Scientist: This site on dihydroneopterin aldolase mixes nonpolar leucine and proline side chains with charged groups and exposed backbone. How does a binder cover the greasy parts while giving the polar ones partners to replace water? We start from a helical minibinder of 63 residues.

The target sequence is MADLQIIRIEDAKALVRVGVPEPERANPQEVRISVTMALANPPAYPEHDRIGATVDYDRILHFIRDDLGAPAHLIETLADRVAGHCLSLSERARWVEVTVKKPSVLSGDGLVSVSIRRER

The starting binder is NNSGLSDKELMERIFIYLQRALWSEGEEHKENIRRAKEAAEHIKDPEWKAYALRNTANVEASQ

Folding the sequences together gives this model.
């Protein structure tokens, strides 16, 4: 079994336009997005202590913050956009799991969460 | 001036105000929340207005 490197982003904030009903989709909503990305073949980091040896997770955070505002019907669509971006960042990426948490629009009624895992 | 704007134009302003609020603190956060609430109060469609006010409250409560 080969070594894996795991990069995890927890509950990154994003303002998105998402929802099947147009009134919901037209209105910006805060969501929280978590990413777990598996990278194959991590180098020996004491000898490879540089950004080029890893995936710069600020590129993931920037995408979440600034490039996810396009309207979508489903939070699954947002999760897949993030997953595709993550997989594109490195040939070492073997899989990524993205979780989107959306606050309930009903008063006091929980949190909706969807996770999608995409493999290379 | 919010009173001359369509609901769509008001939504674009609210997006800007909530984006600023989400990544600011203190007086900047409070002012952008206030502006978002004010824009939302001018929305004519009651369903859009209800979503806008709820979403603004959620951002206000966010850390």
């Amino acid at each position: 079994m080969a070594d894996l490197q795991i990069i995890r982003i927890e509950d990154a904030k994003a303002l998105v336009r998402v929802g099947v009903p147009e009134p919901e989709r037209a209105n910006p909503q805060e969501v929280r997005i978590s990413v777990t990305m598996a990278l194959a073949n991590p180098p020996a980091y004491p000898e490879h202590d540089r950004i080029g040896a890893t995936v710069d997770y600020d590129r993931i955070l920037h995408f979440i913050r600034d490039d996810l505002g396009a309207p979508a019907h489903l939070i699954e669509t947002l999760a897949d956009r993030v997953a595709g971006h993550c997989l594109s960042l490195s040939e070492r990426a073997r899989w990524v799991e993205v979780t989107v948490k959306k606050p309930s629009v009903l008063s006091g009624d929980g949190l909706v969460s969807v996770s999608i895992r995409r493999e290379r | 001036n919010n009173s001359g704007l369509s609901d769509k134009e008001l939504m674009e302003r609210i997006f800007i105000y909530l984006q600023r609020a989400l990544w600011s603190e203190g007086e900047e956060h409070k002012e952008n929340i206030r502006r978002a609430k004010e824009a939302a109060e001018h929305i004519k469609d009651p369903e859009w207005k209800a979503y806008a006010l709820r979403n603004t409250a959620n951002v206000e409560a966010s850390q």

Colleague: Every structure and outcome here is a prediction from a structural model, plausible but unverified by measurement.

Scientist: What happens with F15W in the binder's first helix and S62W in its third?

Colleague: The pair is predicted to diminish binding sharply. Originally, F15 rests against target L15, R17 and P28, while S62 hydrogen-bonds to target E30. The new design has no reliable placement, and neither tryptophan can be blamed alone.

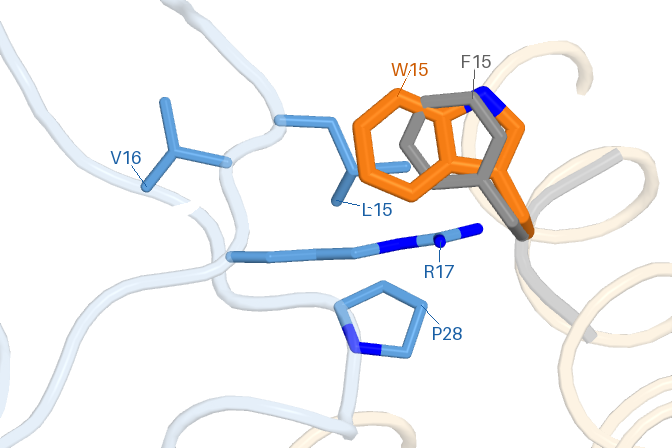
F15W beside target L15, V16, R17 and P28, with the old side chain gray, the new one orange and target residues blue. The close-ups each come from a single predicted structure, whose polar contacts are dashed; the text goes by what most predictions agree on, which may be fewer bonds.

Scientist: And E12M with I14M, both in the first helix?

Colleague: These too are predicted to diminish binding greatly. E12 forms a salt bridge with target R17, whereas I14 has no consistent partner. Methionine cannot replace that charge pairing, which may matter, but the pose is uncertain and the two effects are inseparable.

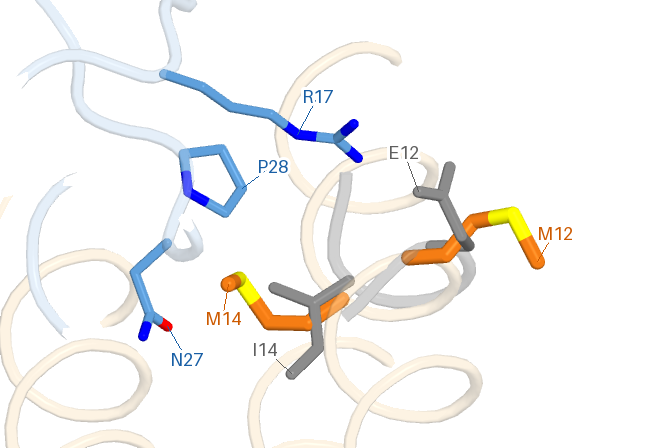
E12M and I14M, overlaid on the earlier pose near target R17, N27 and P28.

Scientist: What about Q19R, further along that helix?

Colleague: It is predicted to diminish binding severely. Q19 lies against target L15, and with arginine no dependable pose emerges. Its broad guanidinium group may fit poorly here, though the contacts don't establish why.

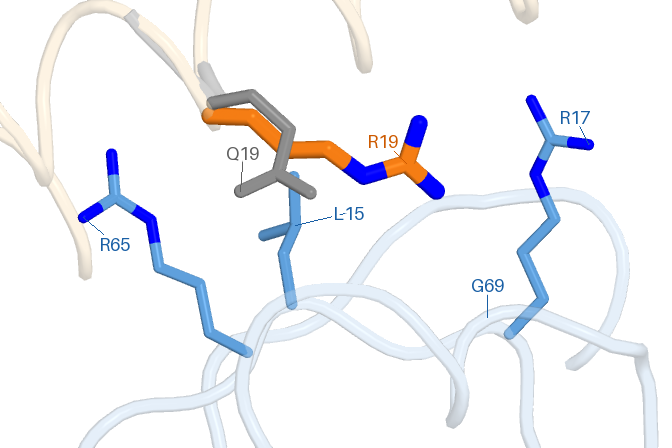
Q19R, overlaid on the earlier pose near target L15, R17, R65 and G69.

Scientist: How does F15Y fare?

Colleague: It is predicted to boost binding, and this design becomes the current lead. Tyrosine meets target L15, R17 and P28, just as phenylalanine does, so the contacts leave the gain unexplained. Perhaps the ring preserves the packing while its hydroxyl suits the polar surroundings of the arginine.

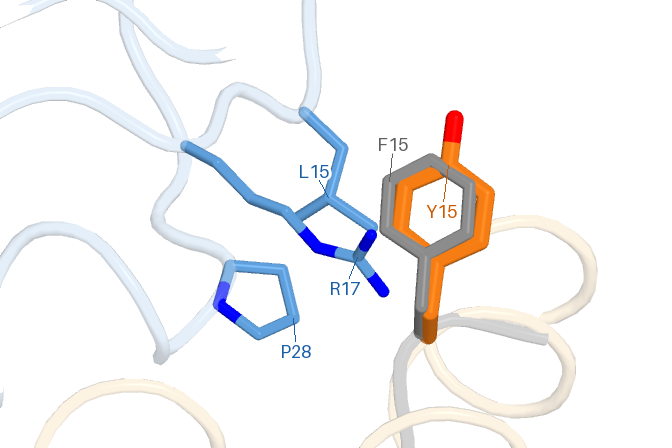
F15Y with target L15, R17 and P28.

Scientist: With Y15 carried forward, what does E47F do in the third helix?

Colleague: That substitution is predicted to diminish binding markedly. E47 sits against target P23. Although aromatic rings often stack well on proline, this design cannot be placed with confidence. The position may prefer a flexible, polar side chain.

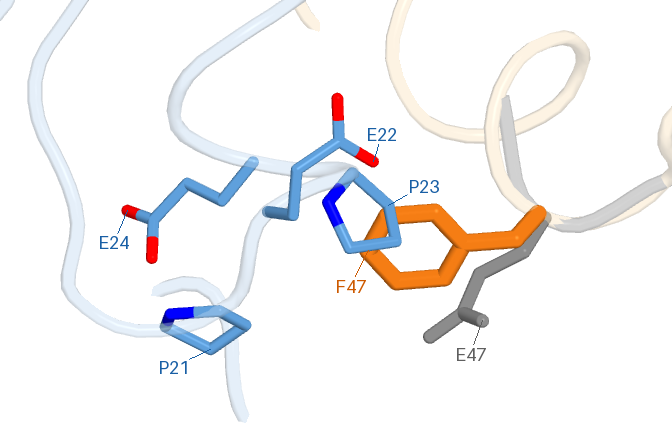
E47F, overlaid on the earlier pose near target P21, E22, P23 and E24.

Scientist: Suppose M11H in the first helix comes with N55Y in the third?

Colleague: Together they are predicted to diminish binding steeply, leaving no trustworthy pose. M11 touches target N27. N55 fits against target P28 and Q29 and hydrogen-bonds to the backbone of N27 and P28. Tyrosine probably cannot reproduce that small amide's geometry, but the histidine could also contribute.

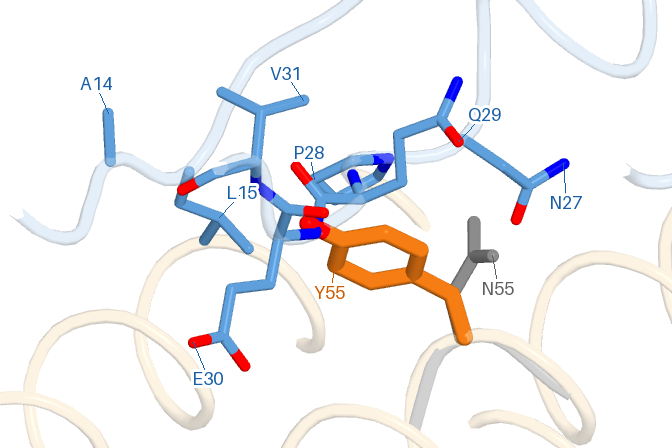
N55Y, overlaid on the earlier pose near target L15, N27, P28, Q29 and E30.

Scientist: What does W48Y do in the third helix?

Colleague: This is predicted to boost binding, so Y48 joins Y15 in the current lead. Like tryptophan, tyrosine covers target E22, P23 and A26, hydrogen-bonds to E22, and keeps a backbone hydrogen bond with N27. Elsewhere, binder M11 reaches target A26 and binder R54 gains a hydrogen bond to target Q29, while binder A52 loses its backbone bond with target N27. The smaller ring may let its neighbours settle differently.

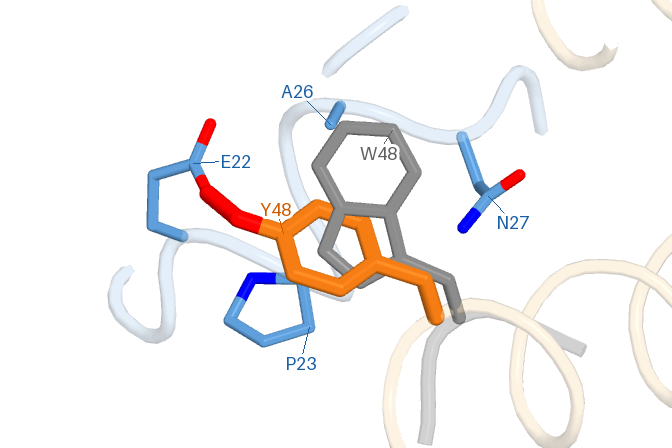
W48Y with target E22, P23, A26 and N27.

Scientist: And A57G, in the same helix?

Colleague: Predicted binding is about the same, and the current lead stays. A57 has no persistent target contact, and glycine only grazes target L106, so the methyl group appears to contribute little to the interface.

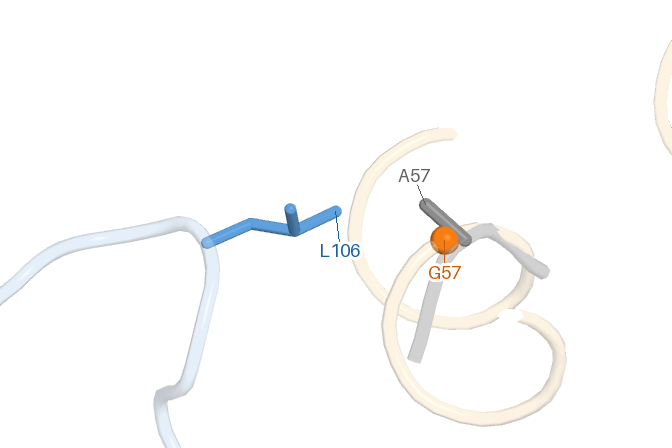
A57G near target L106.

Scientist: What about Y48H?

Colleague: It is predicted to leave binding essentially unchanged. Histidine keeps the hydrogen bonds with target E22 and N27 and still leans on P23, but no longer packs against E22 or A26. Binder R54 also loses its bond to target Q29. A ring that can donate a hydrogen bond may be enough here. Y48 stays.

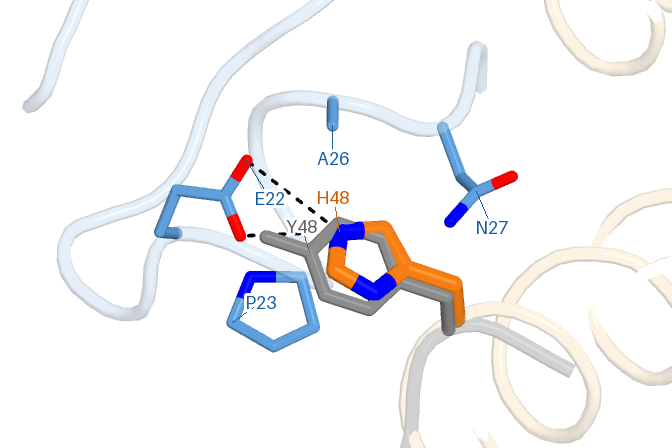
Y48H with target E22, P23, A26 and N27.

Scientist: Does Q63L, at the binder's tail, change anything?

Colleague: Expected binding hardly moves, so it is not carried forward. Q63 has no regular partner, whereas L63 makes a backbone hydrogen bond with target R32, and binder S62 bonds to R32 too. Such bonds at a chain end may merely replace those made with water.

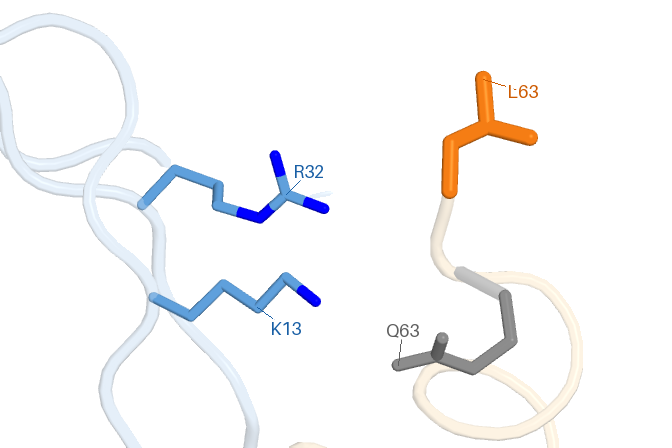
Q63L near target K13 and R32.

Scientist: How about A52L and V59S in the third helix?

Colleague: This design is predicted to diminish binding greatly. A52 only brushes target N27, and leucine packs against it. V59 lightly touches target L15 and E30, while serine reaches only E30. Meanwhile, binder L18 shifts from target L15 to P28, and binder R54 loses its salt bridge to target E24 and its bond to Q29. That suggests a displaced interface, which either substitution might cause.

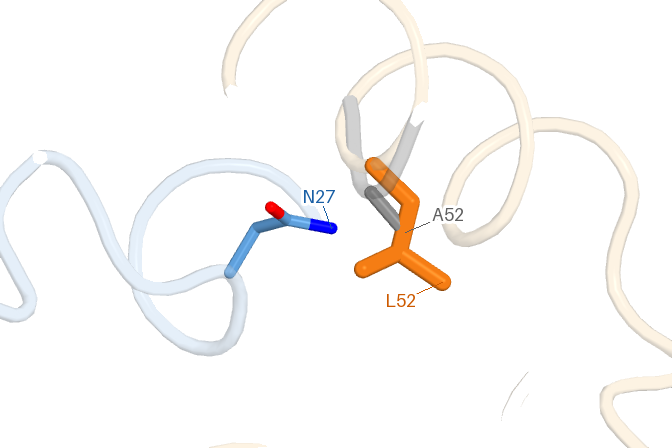
A52L beside target N27.

Scientist: What comes of Y15W with Q19K in the first helix?

Colleague: They are predicted to boost binding, and both enter the current lead. W15 keeps target L15, R17 and P28 and extends to V16. K19 still lies along target L15, but adds a hydrogen bond to the backbone of target R65 and a salt bridge with D66. Lysine seems well suited, with a hydrocarbon stem for the leucine and a compact charged tip for the polar groups.

Binder I14 also gains target P28, binder L22 trades packing against target K13 for L15, and binder N55 loses its bond to the backbone of target N27. Neither substitution earns the credit alone. Still, W15 is evidently acceptable here, which casts suspicion on S62W in the earlier pair, although the backgrounds differ.

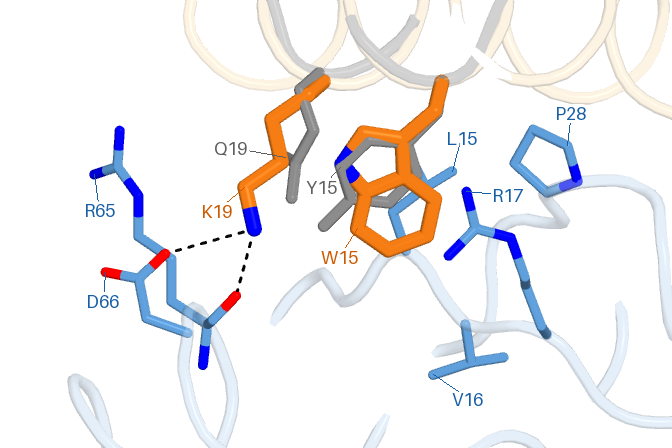
Y15W and Q19K with target L15, V16, R17, P28, R65 and D66.

Scientist: On that design, what does E47Q do?

Colleague: Binding is predicted to hold level, and E47 remains. Both side chains rest on target P23, and binder N58 gains a hydrogen bond to the backbone of target V105. Taken with E47F, this suggests that shape or polarity matters more here than negative charge.

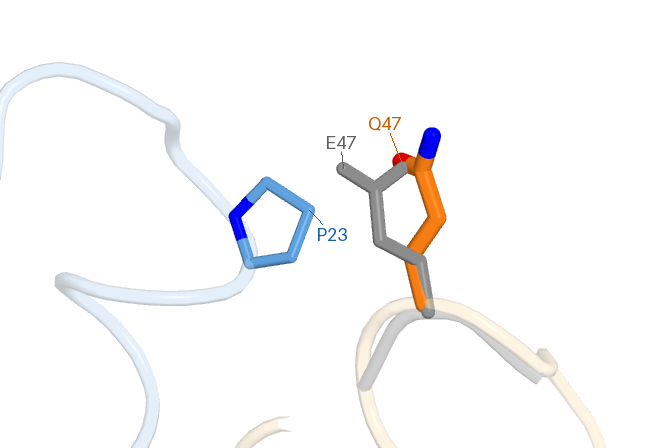
E47Q beside target P23.

Scientist: And R54K, in the third helix?

Colleague: The prediction is little changed, so R54 is retained. Arginine forms a salt bridge with target E24 and a hydrogen bond with Q29, while lysine holds no lasting contact. Those interactions appear dispensable, perhaps because they barely repay the cost of shedding water.

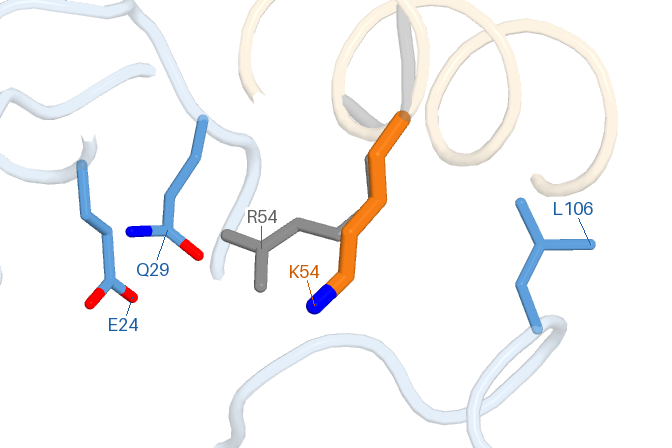
R54K near target E24, Q29 and L106.

Scientist: What does Y48H do now that W15 and K19 are present?

Colleague: Again it is predicted to make little difference, and Y48 stays. Histidine gives up packing against target E22 and A26 but keeps P23 and the hydrogen bonds with E22 and N27. Binder N55 regains its bond to the backbone of target N27.

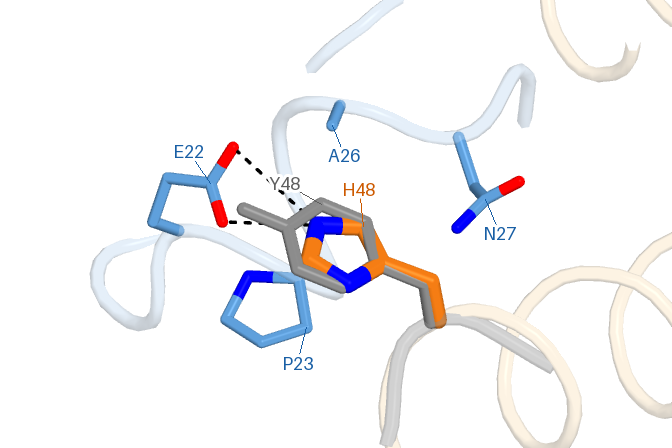
Y48H alongside target E22, P23, A26 and N27.

Scientist: What about L22D in the first helix?

Colleague: It is predicted to diminish binding drastically. L22 nestles against target L15 and E30 and makes a backbone hydrogen bond with K13. With aspartate, the pose becomes unreliable. A likely reason is that it removes nonpolar surface and brings a negative charge near target E30.

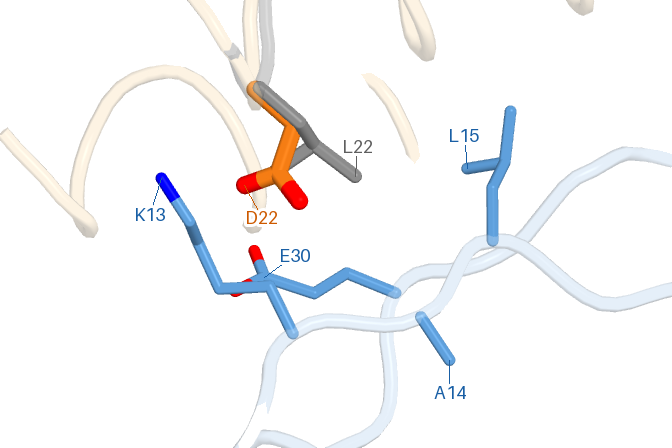
L22D, overlaid on the earlier pose near target K13, A14, L15 and E30.

Scientist: And K19W together with L22D?

Colleague: The combination is also predicted to diminish binding heavily, with no convincing placement. Besides the loss of leucine, tryptophan cannot make lysine's salt bridge to target D66. Since L22D alone is so damaging, the effect of K19W is unclear, except that it offers no rescue.

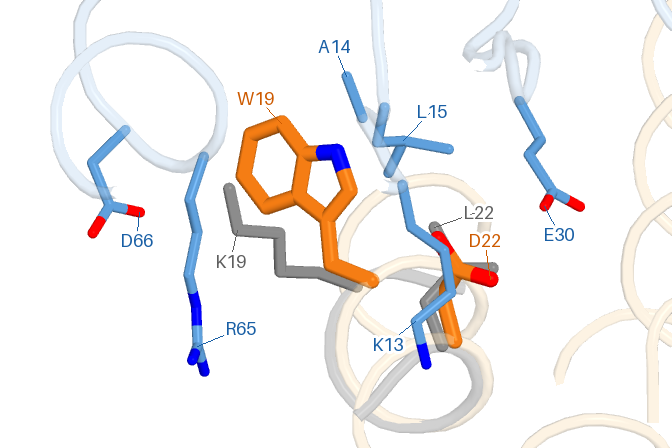
K19W and L22D, overlaid on the earlier pose near target K13, L15, E30, R65 and D66.

Scientist: Which design comes out best overall?

Colleague: The one carrying F15W, Q19K and W48Y relative to the start. Together these are predicted to boost binding greatly, and the interface is modelled with confidence.

Its sequence is NNSGLSDKELMERIWIYLKRALWSEGEEHKENIRRAKEAAEHIKDPEYKAYALRNTANVEASQ

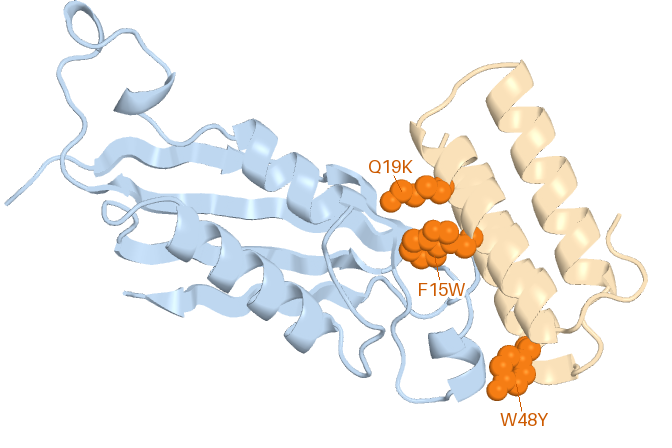
The whole final complex, with the target pale blue, the binder pale orange and the side chains that differ from the start as orange spheres.

Scientist: So what does this target want from a binder?

Colleague: The predictions favor a first helix that covers target L15 and P28 with nonpolar surface, using an aromatic ring at binder position 15 supported by I14, L18 and L22. Tyrosine outperforms phenylalanine there, and the best design pairs tryptophan with a lysine at 19 that reaches target R65 and D66.

On the third helix, they favor a modest hydrogen-bonding ring at 48, tyrosine or histidine, facing target E22 and P23, with glutamate or glutamine at 47. The best design also keeps small polar side chains, N55 for the backbone of target P28 and S62 for target E30. Binder positions 54, 57 and 63 tolerate the substitutions tried.

The predictions argue against aspartate at 22, arginine at 19 and phenylalanine at 47. Added bulk at 52, 55 or 62 and removal of the charge at 12 are also suspect, though those appear only in paired substitutions.